Picture a lysine on a helix, its positive charge exposed but its neighbors mostly greasy: that is the residue to watch on this target. The target is the sulfurtransferase TusA from Moraxella cuniculi, a small sulfur-carrier protein, and the binder is a nanobody. Everything said here about structure or binding comes from computational prediction; none of it has been measured.

Target, TusA: MNFFGTLEQTEQSFFYQELANQLDKLSLSPDTVVAFFDARNLPCPMPLLKAKITLRSINANQALYLIATDKNSQTDLLAYCQKNALTAHSWHSDAPDGTATIYHFILLKTA

Starting binder, the first parent sequence: QVQLQESGGGLVQAGGSLRLSCAASRSISSFNFMNWYRQPPGMQRELVATITIDGTIYYADSVKGRFTISRDRARNTVYLQMNSLKPEDTGVYYCNAERLPPRLFGQINYWGQGTQVTVSS

This is the structural model for those sequences.
């Protein structure tokens, strides 16, 4: 199954590697992540809004992988998770083409 | 497959109004997000407004207070009412629908062909 099939091929490899590395660091199974949302180039509060809608479709102990380019979205998403029985893991990287910082999120639904 | 058809674009003087329509070939209740984007001349496409499946609405700061997104589920149509138009609102306006697939492996995007909006000074 092509988890990132909505992305360009070079980006698919990049985000797959970023996600796999982070899941390994967290000792989480790849099967834990059941949803992906690309929220790049969306201003605050759109990444949060997209996350909220997507999280309604996953179950306890499952996670959403979301990517964004707006720095303020990191603060918004972490605050939302703290209030809503979610564990957030975040990191950042340069975009594959070097033009922006990408903020990555694994949002784990704990119950 | 989904088809989106925009209409309502045109030439208008600054301060004027236009109403864009986006007719969908299937129920708009099947989409998690309906969006309007615009692409100004020589620039990247940018988000203008969103309405979510549950009715939450977002506007870009540059259009907030001037533009209104709405939908008519019976007609499978999303609208963008654009008031107090400025020359910087000039661009091609695209309707975009996003669906979260049953297995949630990313969103599926559908795009209309676009409709030109030109705001003259």
């Amino acid at each position: 199954m092509n988890f990132f099939g909505t992305l360009e091929q070079t980006e698919q490899s990049f985000f797959y590697q970023e996600l796999a590395n982070q899941l390994d660091k967290l000792s989480l199974s790849p099967d834990t992540v059941v949803a992906f949302f690309d929220a790049r180039n969306l201003p605050c509060p759109m990444p949060l809004l997209k996350a909220k809608i997507t999280l309604r479709s996953i179950n306890a102990n499952q996670a959403l992988y979301l990517i964004a380019t707006d720095k303020n979205s990191q603060t918004d998403l972490l605050a939302y998770c703290q209030k809503n029985a979610l564990t957030a893991h975040s990191w950042h990287s340069d975009a594959p083409d070097g033009t922006a910082t990408i903020y990555h999120f694994i949002l784990l639904k704990t119950a | 497959q989904v088809q989106l058809q925009e209409s309502g674009g045109g030439l208008v003087q600054a301060g004027g109004s236009l109403r864009l329509s986006c007719a969908a070939s299937r129920s708009i209740s099947s989409f998690n997000f309906m969006n309007w984007y615009r692409q100004p001349p020589g620039m990247q496409r940018e988000l203008v407004a969103t309405i979510t499946i549950d009715g939450t609405i977002y506007y870009a700061d540059s259009v907030k207070g001037r533009f209104t997104i709405s939908r008519d589920r019976a007609r499978n149509t999303v609208y963008l009412q654009m008031n107090s138009l400025k020359p910087e609102d000039t661009g091609v306006y695209y309707c975009n629908a996003e669906r979260l697939p049953p297995r949630l492996f990313g969103q599926i995007n559908y795009w209309g062909q676009g409709t030109q909006v030109t705001v003259s000074s």

Numbering simply runs along each chain, so it is not a standard antibody scheme. Our lysine is target Lys50. Around it on the helical side lie Met46, Leu49, Ile53, Thr54 and Arg56; beside it runs a strand, Ala35 to Asp38, and near that the N-terminal residues around Phe3.

In the starting model, binder Glu98, in CDR3, forms a salt bridge with Lys50, and Asp54, in CDR2, forms one with Arg56. Binder Phe33, in CDR1, covers Phe37, Lys50 and Ile53. Each round changes the parent sequence, and a mutation is carried forward only if the prediction improves.

The first round is F33H + L104I + G106A. Phe33 sits in that greasy patch, Leu104 in CDR3 just grazes target Val34, and Gly106 pairs backbone to backbone with Phe36. For this trio, predicted binding to the target is far lower, and the parent sequence stays. None of the new residues is placed reliably in the model. One plausible reason is that histidine, more polar than phenylalanine, suits the greasy patch less well, but the three changes can't be separated.

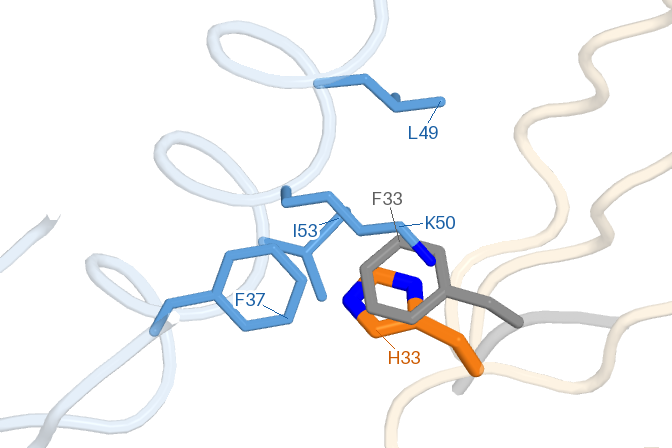
F33H in close-up, with the old side chain gray, the new one orange, and target Phe37, Leu49, Lys50 and Ile53 blue. These views use one predicted model apiece and draw its polar contacts as dashes; the text follows the consensus of the predictions, so the two can differ.

Next comes T50N + T56N + L100V. In CDR2, Thr50 rests on Met46 and Thr56 on Leu49; in CDR3, Leu100 lies against Phe37 and Thr54. If these mutations are made, binding to the target is likely to be poorer, so the parent sequence is kept. The new contacts can't be read with confidence. Asparagine is more polar than threonine, which may suit Met46 and Leu49 less.

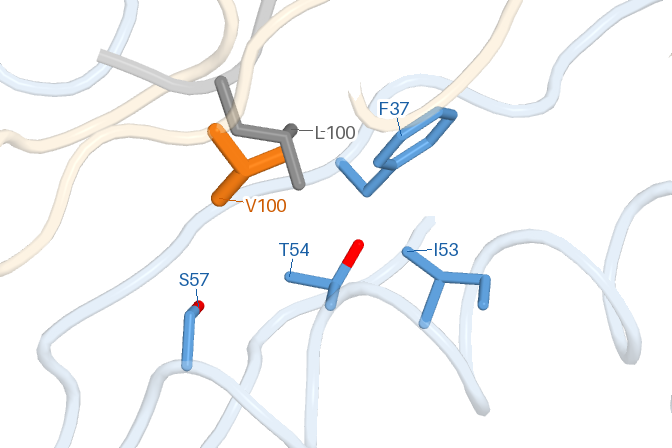
L100V, shown with target Phe37, Ile53, Thr54 and Ser57.

Now a single mutation, I108V, late in CDR3, where Ile108 has no lasting contact with the target. With I108V, the predicted affinity of the binder for the target stays about where it was, and the parent sequence does not change. Val108 makes no lasting contact either. The backbone pairing of neighboring Gly106 with Phe36 disappears from the model, with no visible cost.

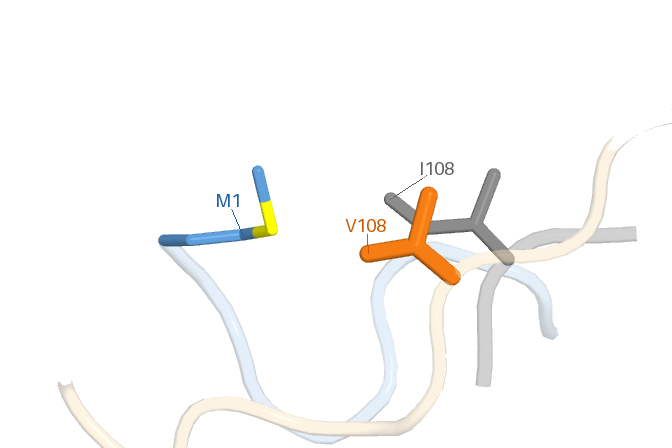
I108V, shown with target Met1.

The next round is F33Y + T50D + T52Q. We know Phe33 and Thr50; Thr52, also in CDR2, touches Leu49 and Ile53. The F33Y + T50D + T52Q substitution is predicted to reduce affinity for the target, and it is set aside. The model gives no dependable position for the three new side chains. All three add polarity beside largely greasy target residues, a likely but unproven reason.

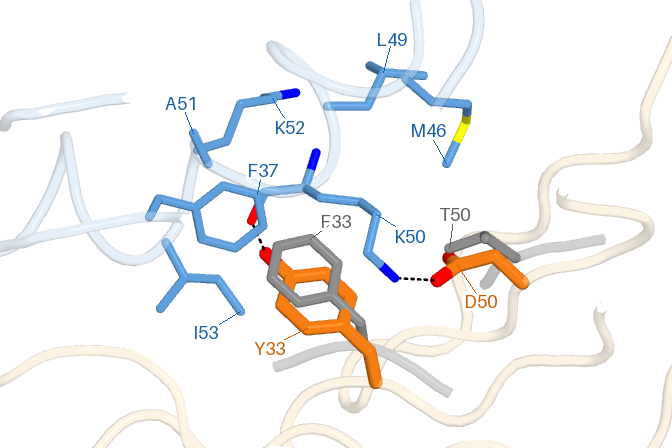
F33Y and T50D, shown with target Phe37, Met46, Leu49, Lys50, Ala51, Lys52 and Ile53.

Staying in CDR1, we try F33P + N35R. Phe33 covers Phe37, Lys50 and Ile53, while Asn35 only grazes Lys50. For F33P + N35R, predicted binding to the target is far lower; the parent sequence stands. Again the new contacts are uncertain. Proline lacks phenylalanine's aromatic ring, and arginine brings a positive charge near Lys50, so either change could hurt.

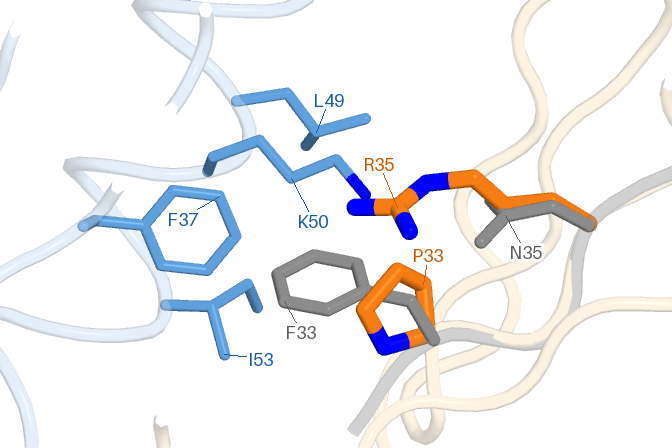
F33P and N35R, laid onto the earlier design's pose, with target Phe37, Leu49, Lys50 and Ile53.

Then Y58F + G106H. Tyr58, in CDR2, leans on Pro45 and Met46, and Gly106 has its backbone pairing with Phe36. If Y58F + G106H is made, binding to the target is likely to be comparable, and the parent sequence is retained. Phe58 keeps both neighbors and adds Pro43; His106 rests on Phe3 instead of pairing with Phe36. Phenylalanine is still a large aromatic, which probably explains why it fits among the prolines and Met46.

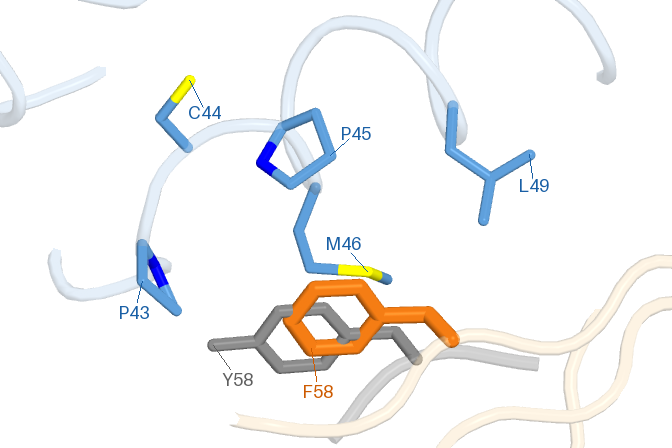
Y58F, shown with target Pro43, Cys44, Pro45, Met46 and Leu49.

Another single mutation: T50I, at the CDR2 threonine that rests on Met46. With T50I, the predicted affinity of the binder for the target falls, so Thr50 remains. Isoleucine's position is not modelled confidently. This is a surprise, because a greasier side chain might seem welcome beside methionine, and the contacts do not explain it.

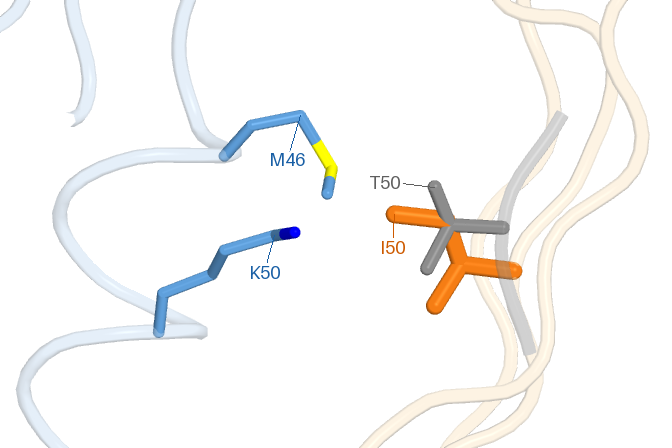
T50I, shown with target Met46 and Lys50.

Back to the lysine, with T56A + E98Y. Thr56 rests on Leu49, and Glu98 holds the salt bridge with Lys50. The T56A + E98Y substitution is predicted to reduce affinity for the target by a large margin, and the parent sequence goes on unaltered. Neither new residue settles into a trustworthy position. Tyrosine carries no negative charge to answer Lys50, which is the likeliest problem, though T56A may contribute.

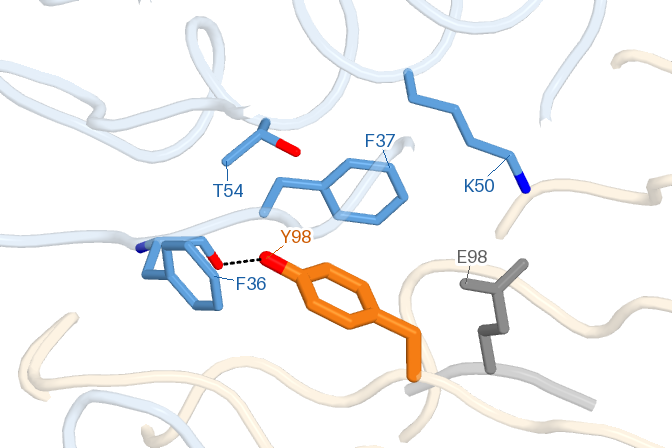
E98Y, shown with target Phe36, Phe37, Lys50 and Thr54.

The next trio is N32I + T50F + L100F. Asn32, in CDR1, only skims Ile53; Thr50 rests on Met46; Leu100 lies against Phe37 and Thr54. For this trio, predicted binding to the target is lower, and none of it is kept. The new contacts are unclear. Phenylalanine is much bulkier than threonine or leucine, so crowding is possible.

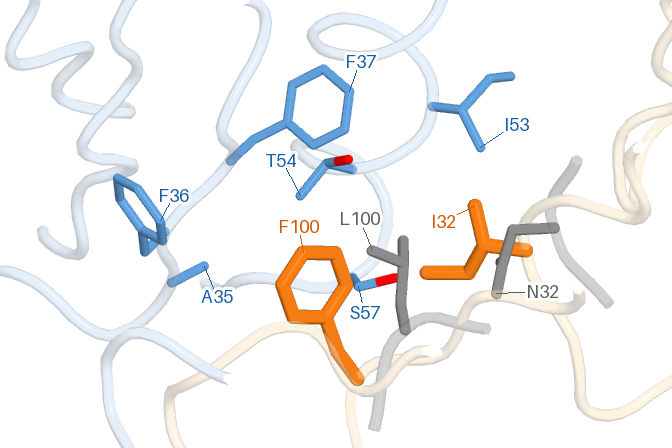
N32I and L100F, shown with target Ala35, Phe36, Phe37, Ile53, Thr54 and Ser57.

Glu98 is tested again in E98P + F105Y. Glu98 bridges to Lys50, while Phe105, further along CDR3, rests on Met1 and Phe3. If E98P + F105Y is made, binding to the target is likely to be much poorer, and the parent sequence holds. The model does not settle either new residue. Proline, like tyrosine before it, cannot supply the negative charge, but F105Y is not cleared of blame.

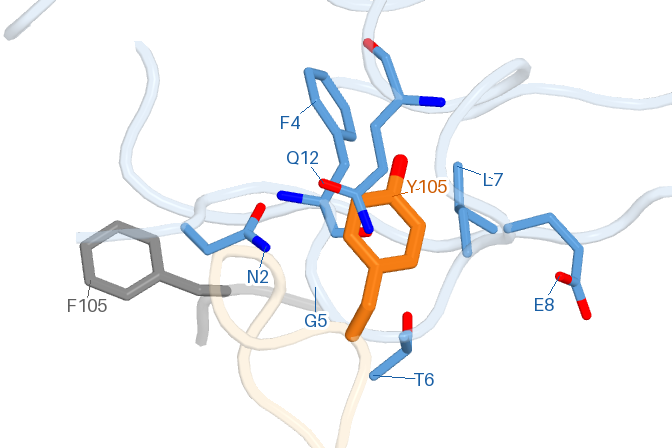
F105Y, laid onto the earlier design's pose, with target Asn2, Phe4, Gly5, Thr6, Leu7, Glu8 and Gln12.

Now N32L + T52A + F105R. Asn32 skims Ile53, Thr52 touches Leu49 and Ile53, and Phe105 rests on Met1 and Phe3. With these mutations, the predicted affinity of the binder for the target rises, and all three enter the new parent sequence. Leu32 now sits firmly on Ile53, Ala52 keeps Ile53, and Arg105 keeps Phe3. Phe33 also reaches Leu49, and Asp54 reaches Ile53, while Leu100 loses Phe37 and Gly106 loses its pairing with Phe36. Greasy leucine suits Ile53 better than polar asparagine, a reasonable inference, but the gain belongs to the trio.

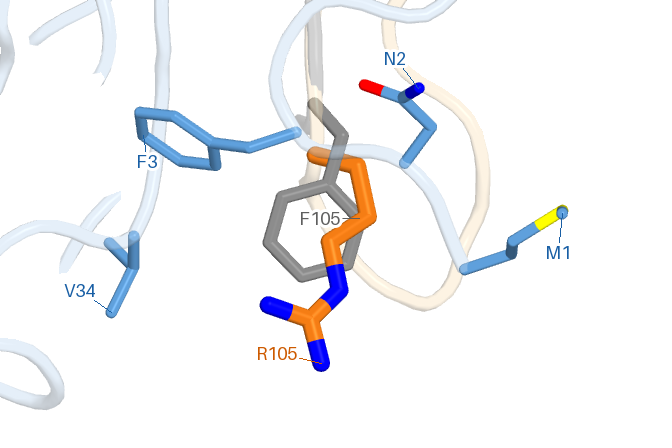
F105R, shown with target Met1, Asn2, Phe3 and Val34.

On that parent we try P101G + L104T, both in CDR3. Pro101 has no lasting target contact; Leu104 grazes Val34 and Ser57. The P101G + L104T substitution is predicted to be neutral with respect to affinity for the target, and it is not carried forward. Gly101 still touches nothing. Thr104 rests on Asn2 and its side chain hydrogen-bonds to that residue's backbone, while Arg105 gains Val34. Threonine's polar group makes the new bond possible, yet no overall benefit shows.

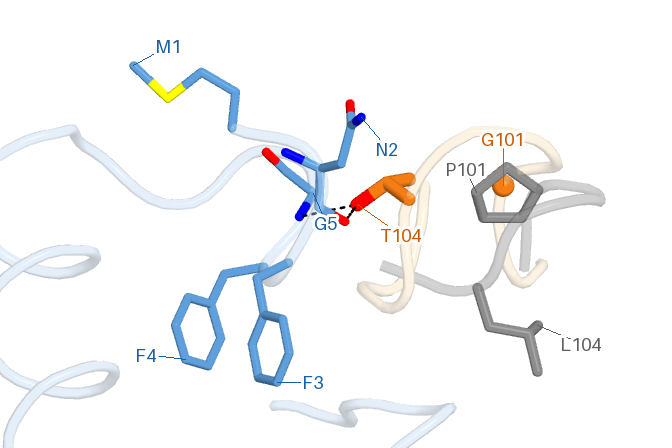
P101G and L104T, with the old binder laid onto the new pose, and target Met1, Asn2, Phe3, Phe4 and Gly5.

P101G returns, now as P101G + I108V. Neither Pro101 nor Ile108 has a lasting contact in the parent. For P101G + I108V, predicted binding to the target is higher, and both mutations join the parent sequence. Gly101 remains out of contact, and Val108 just grazes Thr6. That is too little to explain the gain, which can't be assigned to either mutation.

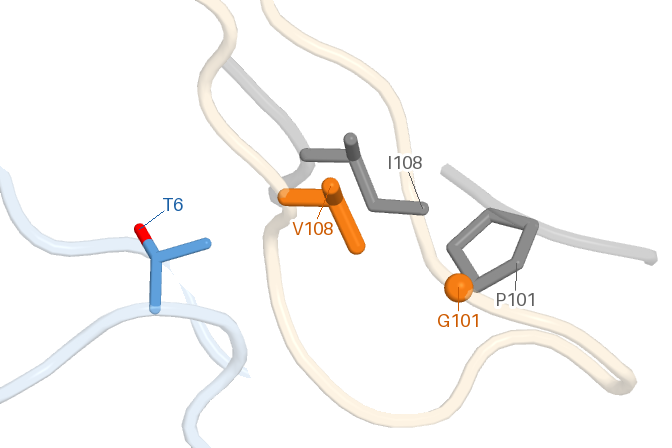
P101G and I108V, shown with target Thr6.

Next, E98D + L100S. In this parent, Glu98 touches Phe37 as well as bridging to Lys50, and Leu100 rests on Thr54. If E98D + L100S is made, binding to the target is likely to be poorer, so the parent sequence stays put. Asp98 keeps both contacts. Ser100 swaps Thr54 for a side-chain hydrogen bond to the backbone of Phe36, but Gly106 loses its backbone pairing with Phe3, and Gln107 its pairing with Phe36. Losing leucine's greasy bulk may matter.

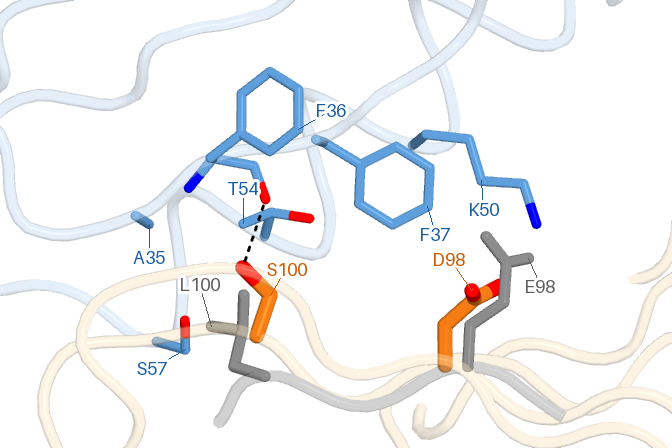
E98D and L100S, shown with target Ala35, Phe36, Phe37, Lys50, Thr54 and Ser57.

L100A tests that position alone, where leucine rests on Thr54. With L100A, the predicted affinity of the binder for the target falls, and Leu100 is retained. Ala100 has no lasting contact, and the side chain of Gln107 loses its hydrogen bond to the backbone of Asp38. Alanine is probably just too small to reach Thr54.

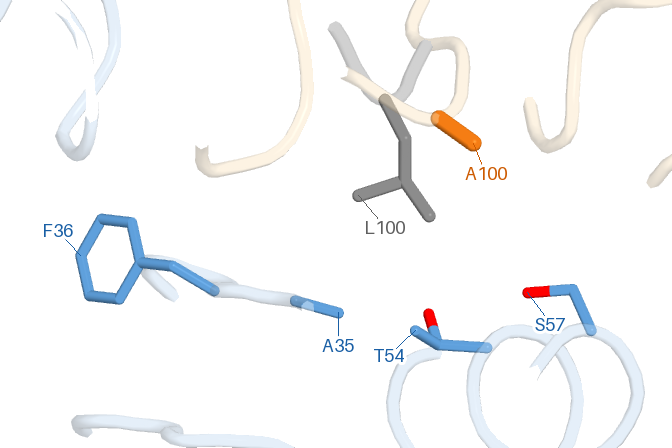
L100A, shown with target Ala35, Phe36, Thr54 and Ser57.

A wider change follows: L100Y + Q107I + V108S. Leu100 rests on Thr54. Gln107 pairs with Phe36 through its backbone, bonds to the backbone of Asp38 through its side chain, and lies along Phe36, Phe37 and Asp38. Val108 grazes Thr6. The L100Y + Q107I + V108S substitution is predicted to reduce affinity for the target, and the parent sequence continues. Tyr100 only skims Val34, Ile107 keeps just Phe37, and Ser108 touches nothing lasting. Isoleucine's side chain cannot hydrogen-bond as glutamine's does, one likely part of the loss.

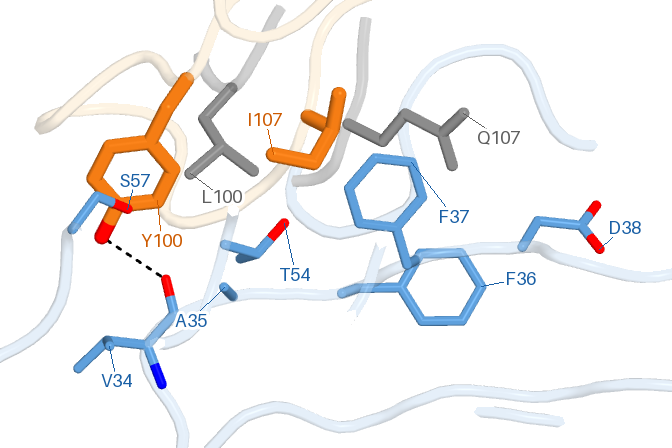
L100Y and Q107I, shown with target Val34, Ala35, Phe36, Phe37, Asp38, Thr54 and Ser57.

Then one mutation at the end of CDR3, N109S, where Asn109 grazes Thr6. For N109S, predicted binding to the target is far higher, and Ser109 enters the parent sequence. The backbones of Ser109 and Gln107 both now hydrogen-bond to Thr6. Asn35 gains a hydrogen bond to Lys50, and Arg105 gains Val34. Serine is smaller than asparagine, which may let this stretch settle closer to Thr6.

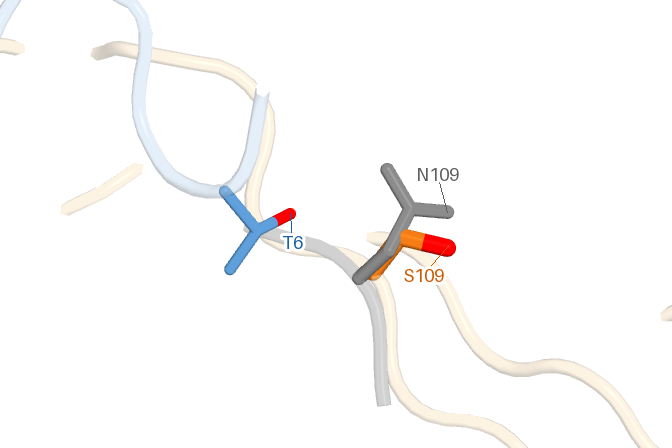
N109S, shown with target Thr6.

The series stops there, and this last parent is the overall best, predicted to bind far better than the start. It carries N32L, T52A, P101G, F105R, I108V and N109S.

Final binder: QVQLQESGGGLVQAGGSLRLSCAASRSISSFLFMNWYRQPPGMQRELVATIAIDGTIYYADSVKGRFTISRDRARNTVYLQMNSLKPEDTGVYYCNAERLGPRLRGQVSYWGQGTQVTVSS

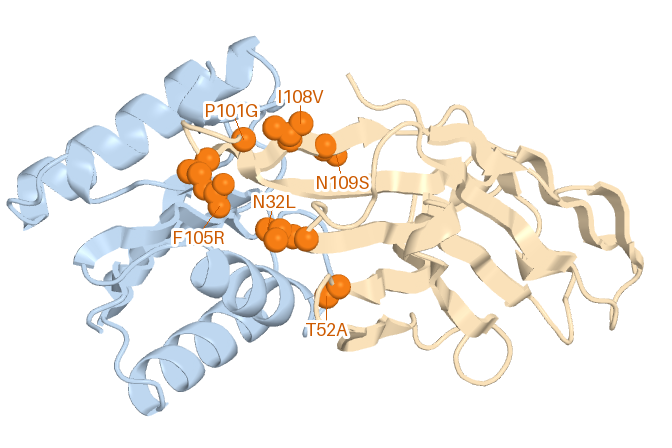
The whole final complex, with the target pale blue, the binder pale orange, and the side chains that differ from the start as orange spheres.

So what does this target want from a binder? The predictions favor a negative charge facing Lys50. Keep glutamate at 98: tyrosine and proline come with large losses, and even aspartate, which keeps the salt bridge, comes with a plain one, though always alongside other mutations.

Around that charge, they favor greasy side chains of the right size. Phe33 covers Phe37, Leu49, Lys50 and Ile53, and every round that replaces it does worse, again in company. Leu100 is firmer ground, since alanine alone lowers the prediction; smaller, larger and more polar replacements also sit in losing combinations. Leucine at 32 suits Ile53, though its gain is shared with T52A and F105R. Position 58 wants a large aromatic against Pro45 and Met46.

Keep Thr50, since isoleucine alone hurts, and be wary of changing Thr56, whose two replacements both appear in losing combinations. Keep Gln107, which grips the strand through both backbone and side chain. At 109, choose serine, the clearest single gain, where backbone bonds reach Thr6. Avoid removing the charge at 98, adding a positive one near Lys50, or trimming Leu100.